Nanobody mutations against a DUF2442 domain-containing protein

The target was a DUF2442 domain-containing protein from Hyphomicrobiales: MTTLDIDEGQLQVRSVDVTDDSIIFDMMDGRRIVAPLWWYPRLAKASPEQRAKGEILPFGDAVGWEDIDEYISAKALIIGGAAPGAILPAQAAE

The starting nanobody, numbered sequentially along its chain, was: DVQLVESGGGLVQPGGSLRLSCAASGFTFSLYTMGWFRQAPGKEREFIGAITWEDGREYYAISERGRFTISRDNSKNTLYLQMNSLRPEDTAVYYCAAQGPDGPDFFGSSYFDYWGQGTLVTVSS

In silico complex, binder last:
């Protein structure tokens, strides 16, 4: 198992979408990676207009939301885990 | 004590080039993701680019459009920023920053724990 080397093509983002509860990277290799929006506090607090302004960075392996100072690599989304400062949403049962 | 000291700033004409250096001490440099940020007068600090410690991946802000190159020399504990085709809007204080050992590959300014004092770059005819 060779797990420390990730091919450049495996991390290339085709498009990004942010829903009311998810971040979605569609990858050039056909995968769709979905993560919970609450993992990313700046995006979770952002308006729908700000969330829509995500742009793929020049090397294609990250997405930036410049207006809210948030930059997320494809590698970070694939590995997973909440960003520093993330707050689990209140339980829906309340 | 962690220290990051930027150098290489100065006055340069539009279209010119400049190489910034950031000397690091007080931590194991090869285990930290390093980034460059800048702050123009009256504006918020903005991301320029980063280079990760584990796999050396380089990330650049959209606005740079291939004009800037980040590199690091772990044997000298030094981070570099090569800036080409400089424009007046590149005038800013440039900051070196380090993301702590547990930091993921997120590059907003809030994810960086250590910051240099900055070096001023002025691009003017």
């Amino acid at each position: 198992m060779t797990t420390l080397d990730i091919d450049e093509g495996q991390l290339q983002v085709r498009s990004v979408d942010v829903t009311d509860d998810s971040i979605i990277f569609d990858m050039m290799d056909g995968r769709r990676i979905v993560a919970p929006l609450w993992w990313y506090p700046r995006l979770a607090k952002a308006s729908p207009e700000q969330r829509a302004k995500g742009e793929i960075l020049p090397f294609g392996d990250a997405v930036g939301w410049e207006d809210i100072d948030e930059y997320i690599s494809a590698k970070a989304l694939i590995i997973g885990g909440a960003a520093p400062g993330a707050i689990l949403p209140a339980q829906a049962a309340e | 004590d962690v220290q990051l000291v930027e150098s290489g700033g100065g006055l340069v004409q539009p279209g010119g080039s400049l190489r910034l250096s950031c000397a690091a001490s007080g931590f194991t440099f090869s285990l930290y993701t390093m980034g460059w940020f800048r702050q123009a007068p009256g504006k918020e600090r903005e991301f320029i680019g980063a280079i990760t410690w584990e796999d050396g991946r380089e990330y650049y802000a959209i606005s740079e459009r291939g004009r800037f190159t980040i590199s690091r020399d772990n044997s000298k504990n030094t981070l570099y920023l090569q800036m080409n085709s400089l424009r007046p809007e590149d005038t800013a204080v440039y900051y070196c920053a380090a993301q702590g050992p547990d930091g993921p590959d997120f590059f907003g300014s809030s994810y960086f724990d250590y910051w240099g004092q900055g070096t001023l770059v002025t691009v003017s005819s």

However plausible, all the structures and binding effects here were computed, not measured.

(1) We began with P104S+G108I+S109K, in the binder's CDR3. Pro104 rested on target Pro84, Gly108 grazed target Asp69 and Tyr71, and Ser109 hydrogen-bonded to that aspartate. This variant was predicted to engage the target far less strongly than the starting design, our reference. No reliable pose emerged; perhaps the larger side chains crowded the target's strand.

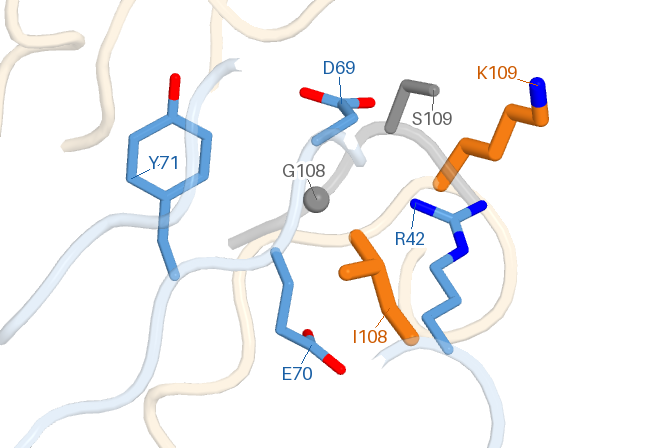
S109K and G108I near target Asp69 and Tyr71, with old side chains gray, new ones orange and target residues blue. These views use one predicted model apiece and draw its polar contacts as dashes; the text counts only contacts that most of the models share.

(2) E54W+S109K changed CDR2's Glu54, salt-bridged to target Lys75, and Ser109, bonded to target Asp69. The model expected binding to fall. Trp54 lay against Lys75, Lys109 kept only the backbone hydrogen bond, and binder Asp55 also lost its bridge to Lys75. Packing apparently could not replace those polar contacts.

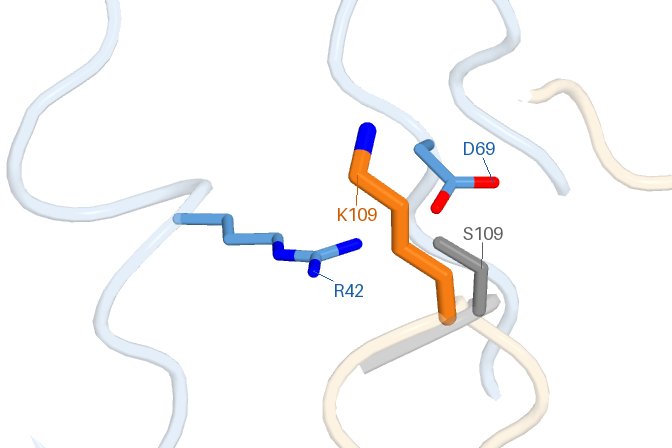
S109K beside target Arg42 and Asp69.

(3) Next came Y59K+D105W+F107I+Y111N. CDR2's Tyr59 covered target Asp61, Ala62 and Ser73. In CDR3, Asp105 and Phe107 paired backbone to backbone with target Ser73 and Tyr71, while Tyr111 met target Glu70, Ala83 and Pro84. Predicted binding was far weaker. Without a dependable pose, no single mutation could be blamed.

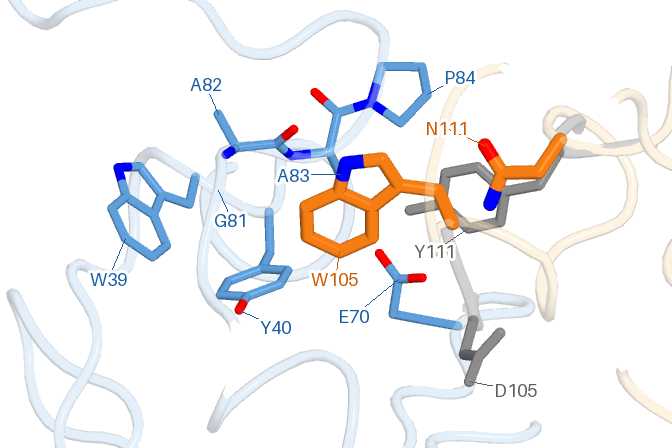
D105W and Y111N, laid onto the reference pose, near target Tyr40, Glu70 and Pro84.

(4) E54D+R57W shortened the acid facing target Lys75 and replaced CDR2's Arg57, which bridged target Glu8 and Asp61 and touched Leu11. In the model, this variant bound less strongly than the reference. Asp54 kept its bridge, and binder Asp105 gained one to the same lysine, but Trp57 merely leaned on Glu8 and Leu11. Losing the positive charge beside target acids was the likely cost.

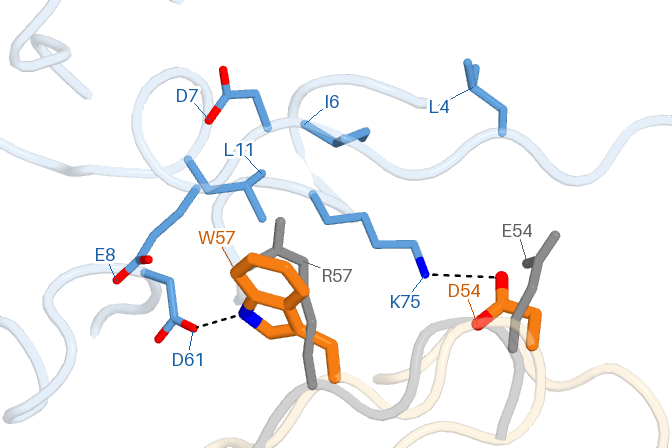
R57W and E54D with target Glu8, Leu11, Asp61 and Lys75.

(5) R57Y+E58Y+F107I+S110W changed that same arginine, along with Glu58 on target Phe59, Phe107 on target Tyr71, and Ser110, which skimmed target Arg42 and Asp69. Binding was expected to fall sharply. The binder could not be placed with confidence, so the cause stayed open.

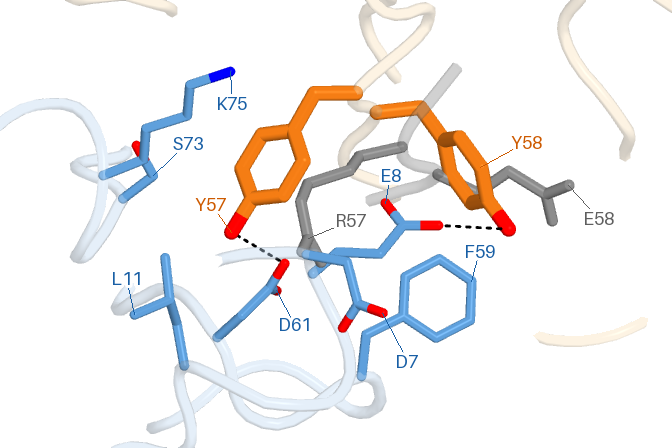
R57Y and E58Y near target Glu8, Phe59 and Asp61.

(6) F106R+G108A altered two CDR3 residues: Phe106, nestled among target Tyr40, Ile72, Ala76 and Ala83, and Gly108, beside target Asp69 and Tyr71. Computed binding was much weaker, and no trustworthy pose formed. A charge in largely nonpolar surroundings may have been costly, as may the loss of glycine's backbone freedom.

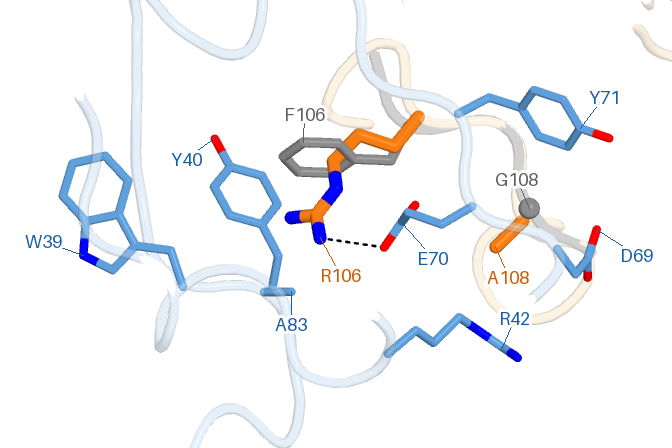
F106R and G108A among target Tyr40, Asp69, Tyr71 and Ala83.

(7) Y32S+S110Y replaced CDR1's Tyr32, which had no lasting target contact, and CDR3's Ser110, just within reach of target Arg42 and Asp69. This variant was predicted to engage the target more strongly and became the reference. Ser32 still made no stable contact, and Tyr110 only brushed target Arg42, Asp69 and Pro84, so the contacts did not explain the gain.

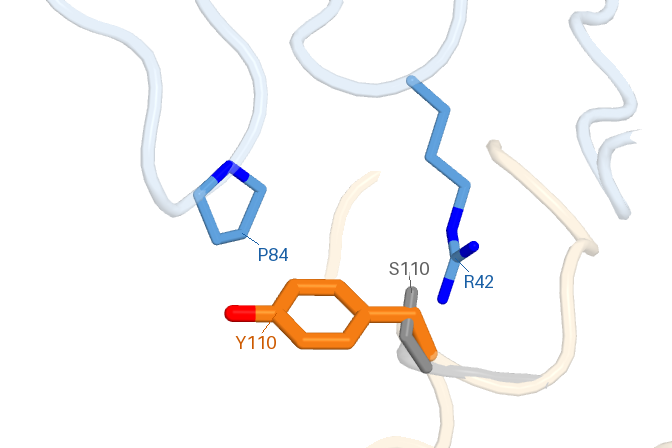
S110Y beside target Arg42 and Pro84.

(8) D55G+R57F+D105I removed three binder charges. Asp55 bridged target Lys75, Arg57 bridged target Asp61 and touched Leu11, and Asp105 made a backbone hydrogen bond to target Ser73. The model expected binding to drop. Ile105 kept that bond and packed against target Lys75 and Ala76, but Gly55 lost contact and Phe57 retained only Leu11. The missing salt bridges probably outweighed the added packing.

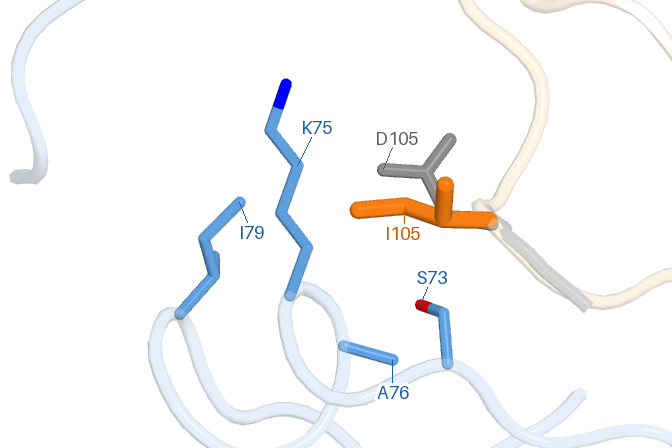
D105I with target Ser73, Lys75, Ala76 and Ile79.

(9) S109L+Y111R replaced the CDR3 residues hydrogen-bonded to target Asp69 and Glu70; Tyr111 also lay across target Ala83 and Pro84. Predicted binding was far weaker. There was no reliable pose to inspect, but both hydroxyl-bearing residues plausibly suited those acids, and arginine would pack differently from a ring.

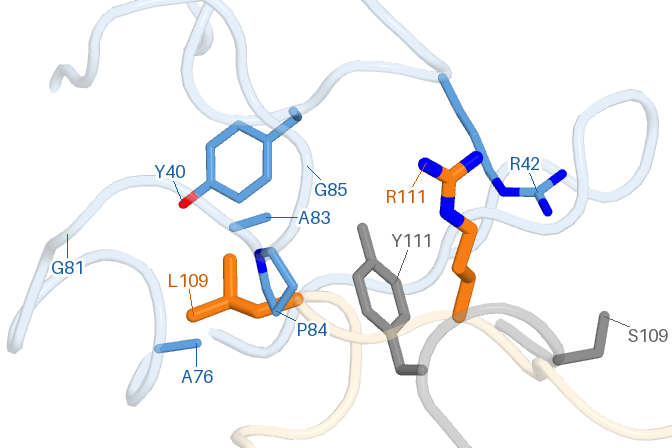
Y111R and S109L near target Arg42, Ala83 and Pro84.

(10) R57H+D105M+F107L+S109K changed the binder's partners for target Asp61, Ser73, Tyr71 and Asp69, respectively. The modelled variant held the target less strongly than the reference did. His57 hydrogen-bonded to Asp61 in place of a salt bridge, and Lys109 kept only its backbone bond, plus some packing. Met105 and Leu107 touched target Lys75 and Tyr71 but lost their backbone bonds, suggesting that CDR3 had loosened from the target's strand.

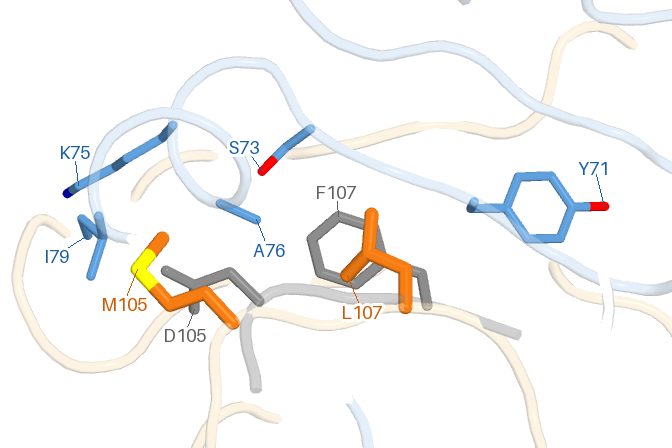
D105M and F107L with target Tyr71, Ser73 and Lys75.

(11) Then came T33A+R57K+F106N. CDR1's Thr33 made no consistent contact, Arg57 met target Asp61 and Leu11, and Phe106 sat among target Tyr40, Ile72, Ala76 and Ala83. The model expected binding to rise, and this became the reference. Lys57 kept the Asp61 bridge. Asn106 touched Ile72 and hydrogen-bonded to the backbone of target Ser73, while binder Tyr110 settled against target Arg42 and Glu70, bonding to the latter. The smaller, neutral amide may have let the loop seat better, though no mutation was isolated.

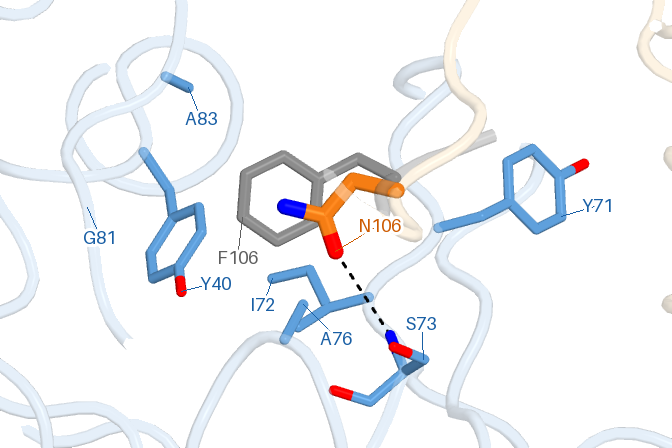
F106N among target Tyr40, Ile72, Ser73 and Ala76.

(12) Y59F+N106D took the hydroxyl from Tyr59, which lay on target Ala62 and Ser73, and put an acid in place of Asn106, which bonded to that serine's backbone. Computed binding was far weaker, with no dependable pose. Aspartate cannot donate a hydrogen bond as an amide can, and burying its charge may have hurt, but the missing hydroxyl could also have mattered.

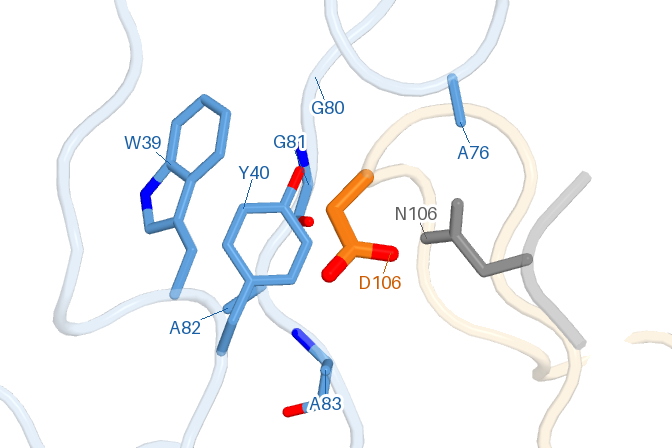
N106D, laid onto the reference pose, near target Tyr40, Ala76 and Ala83.

(13) In A33S+K57R+E58L+G100P, the outgoing Lys57 bridged target Asp61 and Glu58 grazed target Phe59, while Ala33 and CDR3's Gly100 had no regular partner. This variant was predicted to bind more strongly and took over as the reference. Arg57 kept the bridge, Leu58 packed against Phe59, and binder Tyr59 regained contact with Asp61. Leucine plausibly suited the aromatic ring, and proline may have stiffened the loop, but their shares could not be separated.

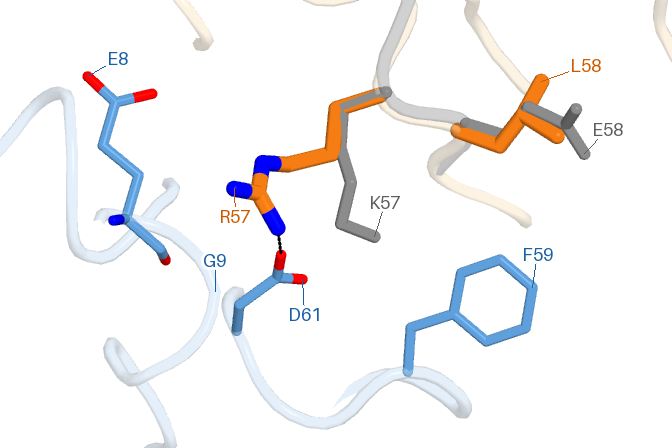
K57R and E58L with target Glu8, Phe59 and Asp61.

(14) L58D+Y59F+F107L+Y110G changed Leu58 on target Phe59, Tyr59 on target Asp61, Ala62 and Ser73, and Phe107, paired with target Tyr71. It also removed Tyr110, which by now spanned target Pro41, Arg42, Glu70, Ala83 and Pro84. Binding was expected to fall steeply. No pose was convincing; stripping away so much packing surface was one possible cause.

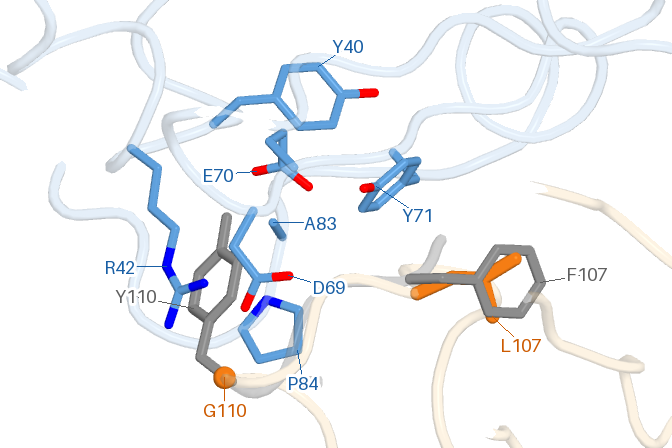
Y110G and F107L near target Arg42, Glu70, Tyr71 and Pro84.

(15) L58F+Y110M revisited the leucine on target Phe59 and the broadly packed tyrosine bonded to target Glu70. Predicted binding was weaker. Phe58 still met Phe59, whereas Met110 reached only target Arg42 and Pro84 and made no hydrogen bond. That pointed to the loss of tyrosine's ring and hydroxyl as the likelier cause.

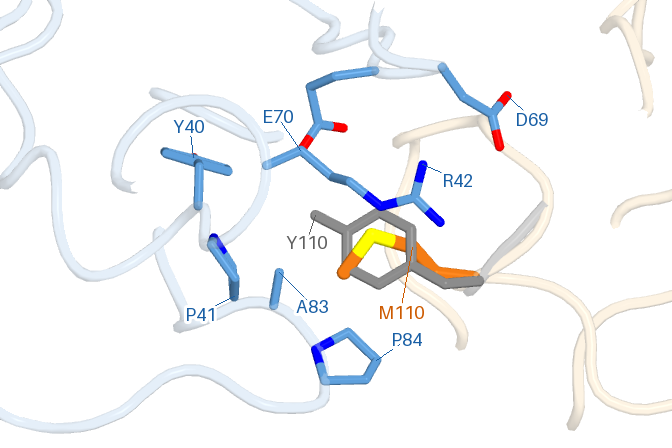
Y110M with target Pro41, Arg42, Glu70 and Pro84.

(16) S33A+L58E+D105I+Y110S altered those same two positions, the noncontacting Ser33, and Asp105, which bonded to target Ser73 and now bridged target Lys75. In the model, this variant engaged the target far less strongly than the reference. Ile105 kept the backbone bonds, but both it and binder Asp55 lacked a bridge to Lys75. Glu58 and Ser110 scarcely reached the target. Losing Tyr110's packing along with those bridges probably contributed.

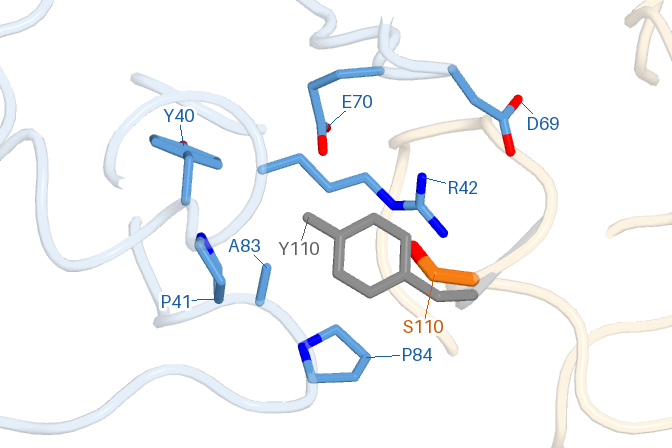
Y110S beside target Arg42, Asp69, Glu70 and Pro84.

(17) E54L+Y59R replaced Glu54, bridged to target Lys75, and Tyr59, lying on target Asp61, Ala62 and Ser73. The model expected a large fall in binding. Leu54 hardly met Lys75. Arg59 bridged Asp61 and touched target Leu57, but binder Leu58 and Tyr60 both came off target Phe59. The new salt bridge apparently could not repay the lost one and the disturbed packing.

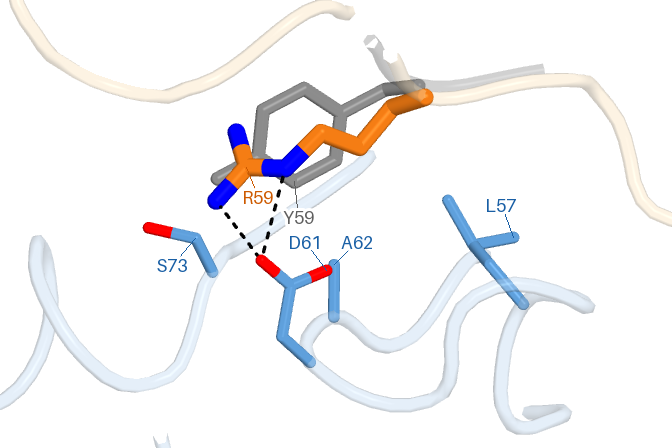
Y59R among target Leu57, Asp61, Ala62 and Ser73.

(18) R57H+L58F+Y59H+G108K changed the CDR2 stretch facing target Phe59, Asp61, Ala62 and Ser73, plus the glycine beside target Asp69 and Tyr71. Computed binding was much weaker. With no secure pose, a lost Asp61 bridge and crowding at binder position 108 remained only guesses.

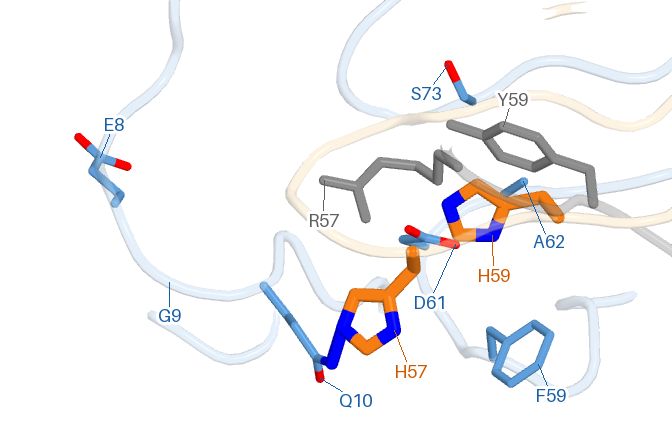
R57H and Y59H near target Phe59, Asp61, Ala62 and Ser73.

(19) R57K+L58E+D105F replaced Arg57, bridged to target Asp61, Leu58 on target Phe59, and Asp105, which held target Ser73 and Lys75. This variant was predicted to bind about as strongly as the reference, which stayed in place. Lys57 kept the bridge and Glu58 only brushed Phe59. Phe105 retained a backbone bond to Ser73 and spread over target Lys75, Ala76 and Ile79, perhaps offsetting the contacts given up.

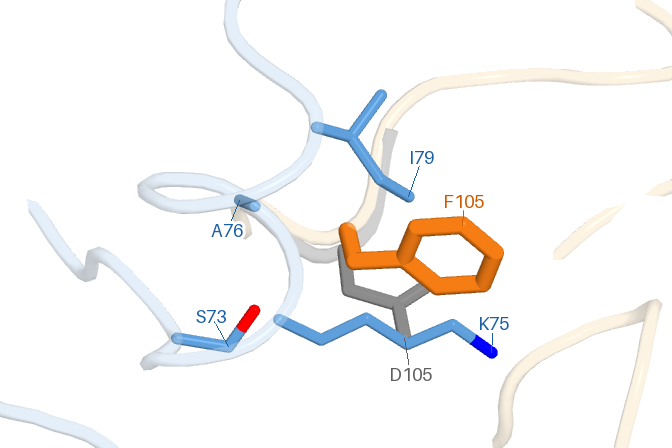
D105F with target Ser73, Lys75, Ala76 and Ile79.

The best design was therefore variant 13, which carried Y32S+T33S+E58L+G100P+F106N+S110Y relative to the start. Its interface was confidently modelled, and its predicted binding was far stronger than the starting design's.

Its sequence was: DVQLVESGGGLVQPGGSLRLSCAASGFTFSLSSMGWFRQAPGKEREFIGAITWEDGRLYYAISERGRFTISRDNSKNTLYLQMNSLRPEDTAVYYCAAQPPDGPDNFGSYYFDYWGQGTLVTVSS

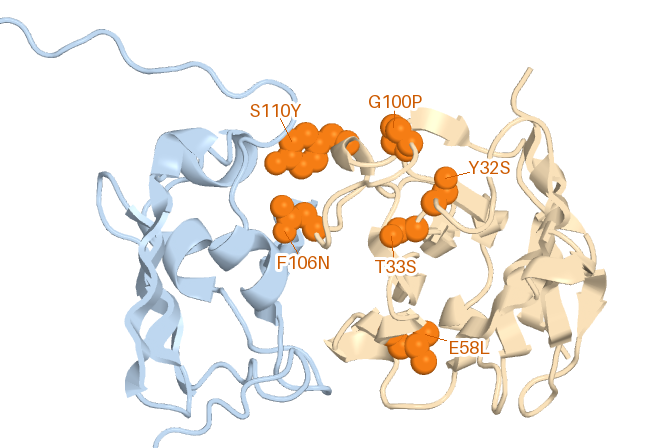
The whole final complex, with the target pale blue, the binder pale orange and side chains that differ from the start as orange spheres.

So what did this target want? The predictions favored a CDR3 running along the target strand from Asp69 to Ser73, held by backbone bonds from binder positions 105, 107 and 109. They favored a neutral amide at 106, phenylalanine at 107, glycine at 108 and serine at 109. Tyrosines at 110 and 111 offered both hydrogen bonds to target Glu70 and rings to cover target Ala83 and Pro84. Position 105 appeared more tolerant, with phenylalanine accommodated in one combination.

In CDR2, the predictions favored Glu54 and Asp55 facing target Lys75, arginine or lysine at 57 facing target Asp61, and, less decisively, leucine at 58 against target Phe59. They also favored keeping binder Tyr59, since every variant that changed it fared far worse. Framework residues Phe47, Tyr60 and Ile62 added packing but were never varied.

The predictions argued against trading CDR2's salt bridges for hydrophobic contact, placing a charge at 106, enlarging 108 or 109, and replacing the interface tyrosines. Because every variant combined mutations, each of these preferences remained an inference.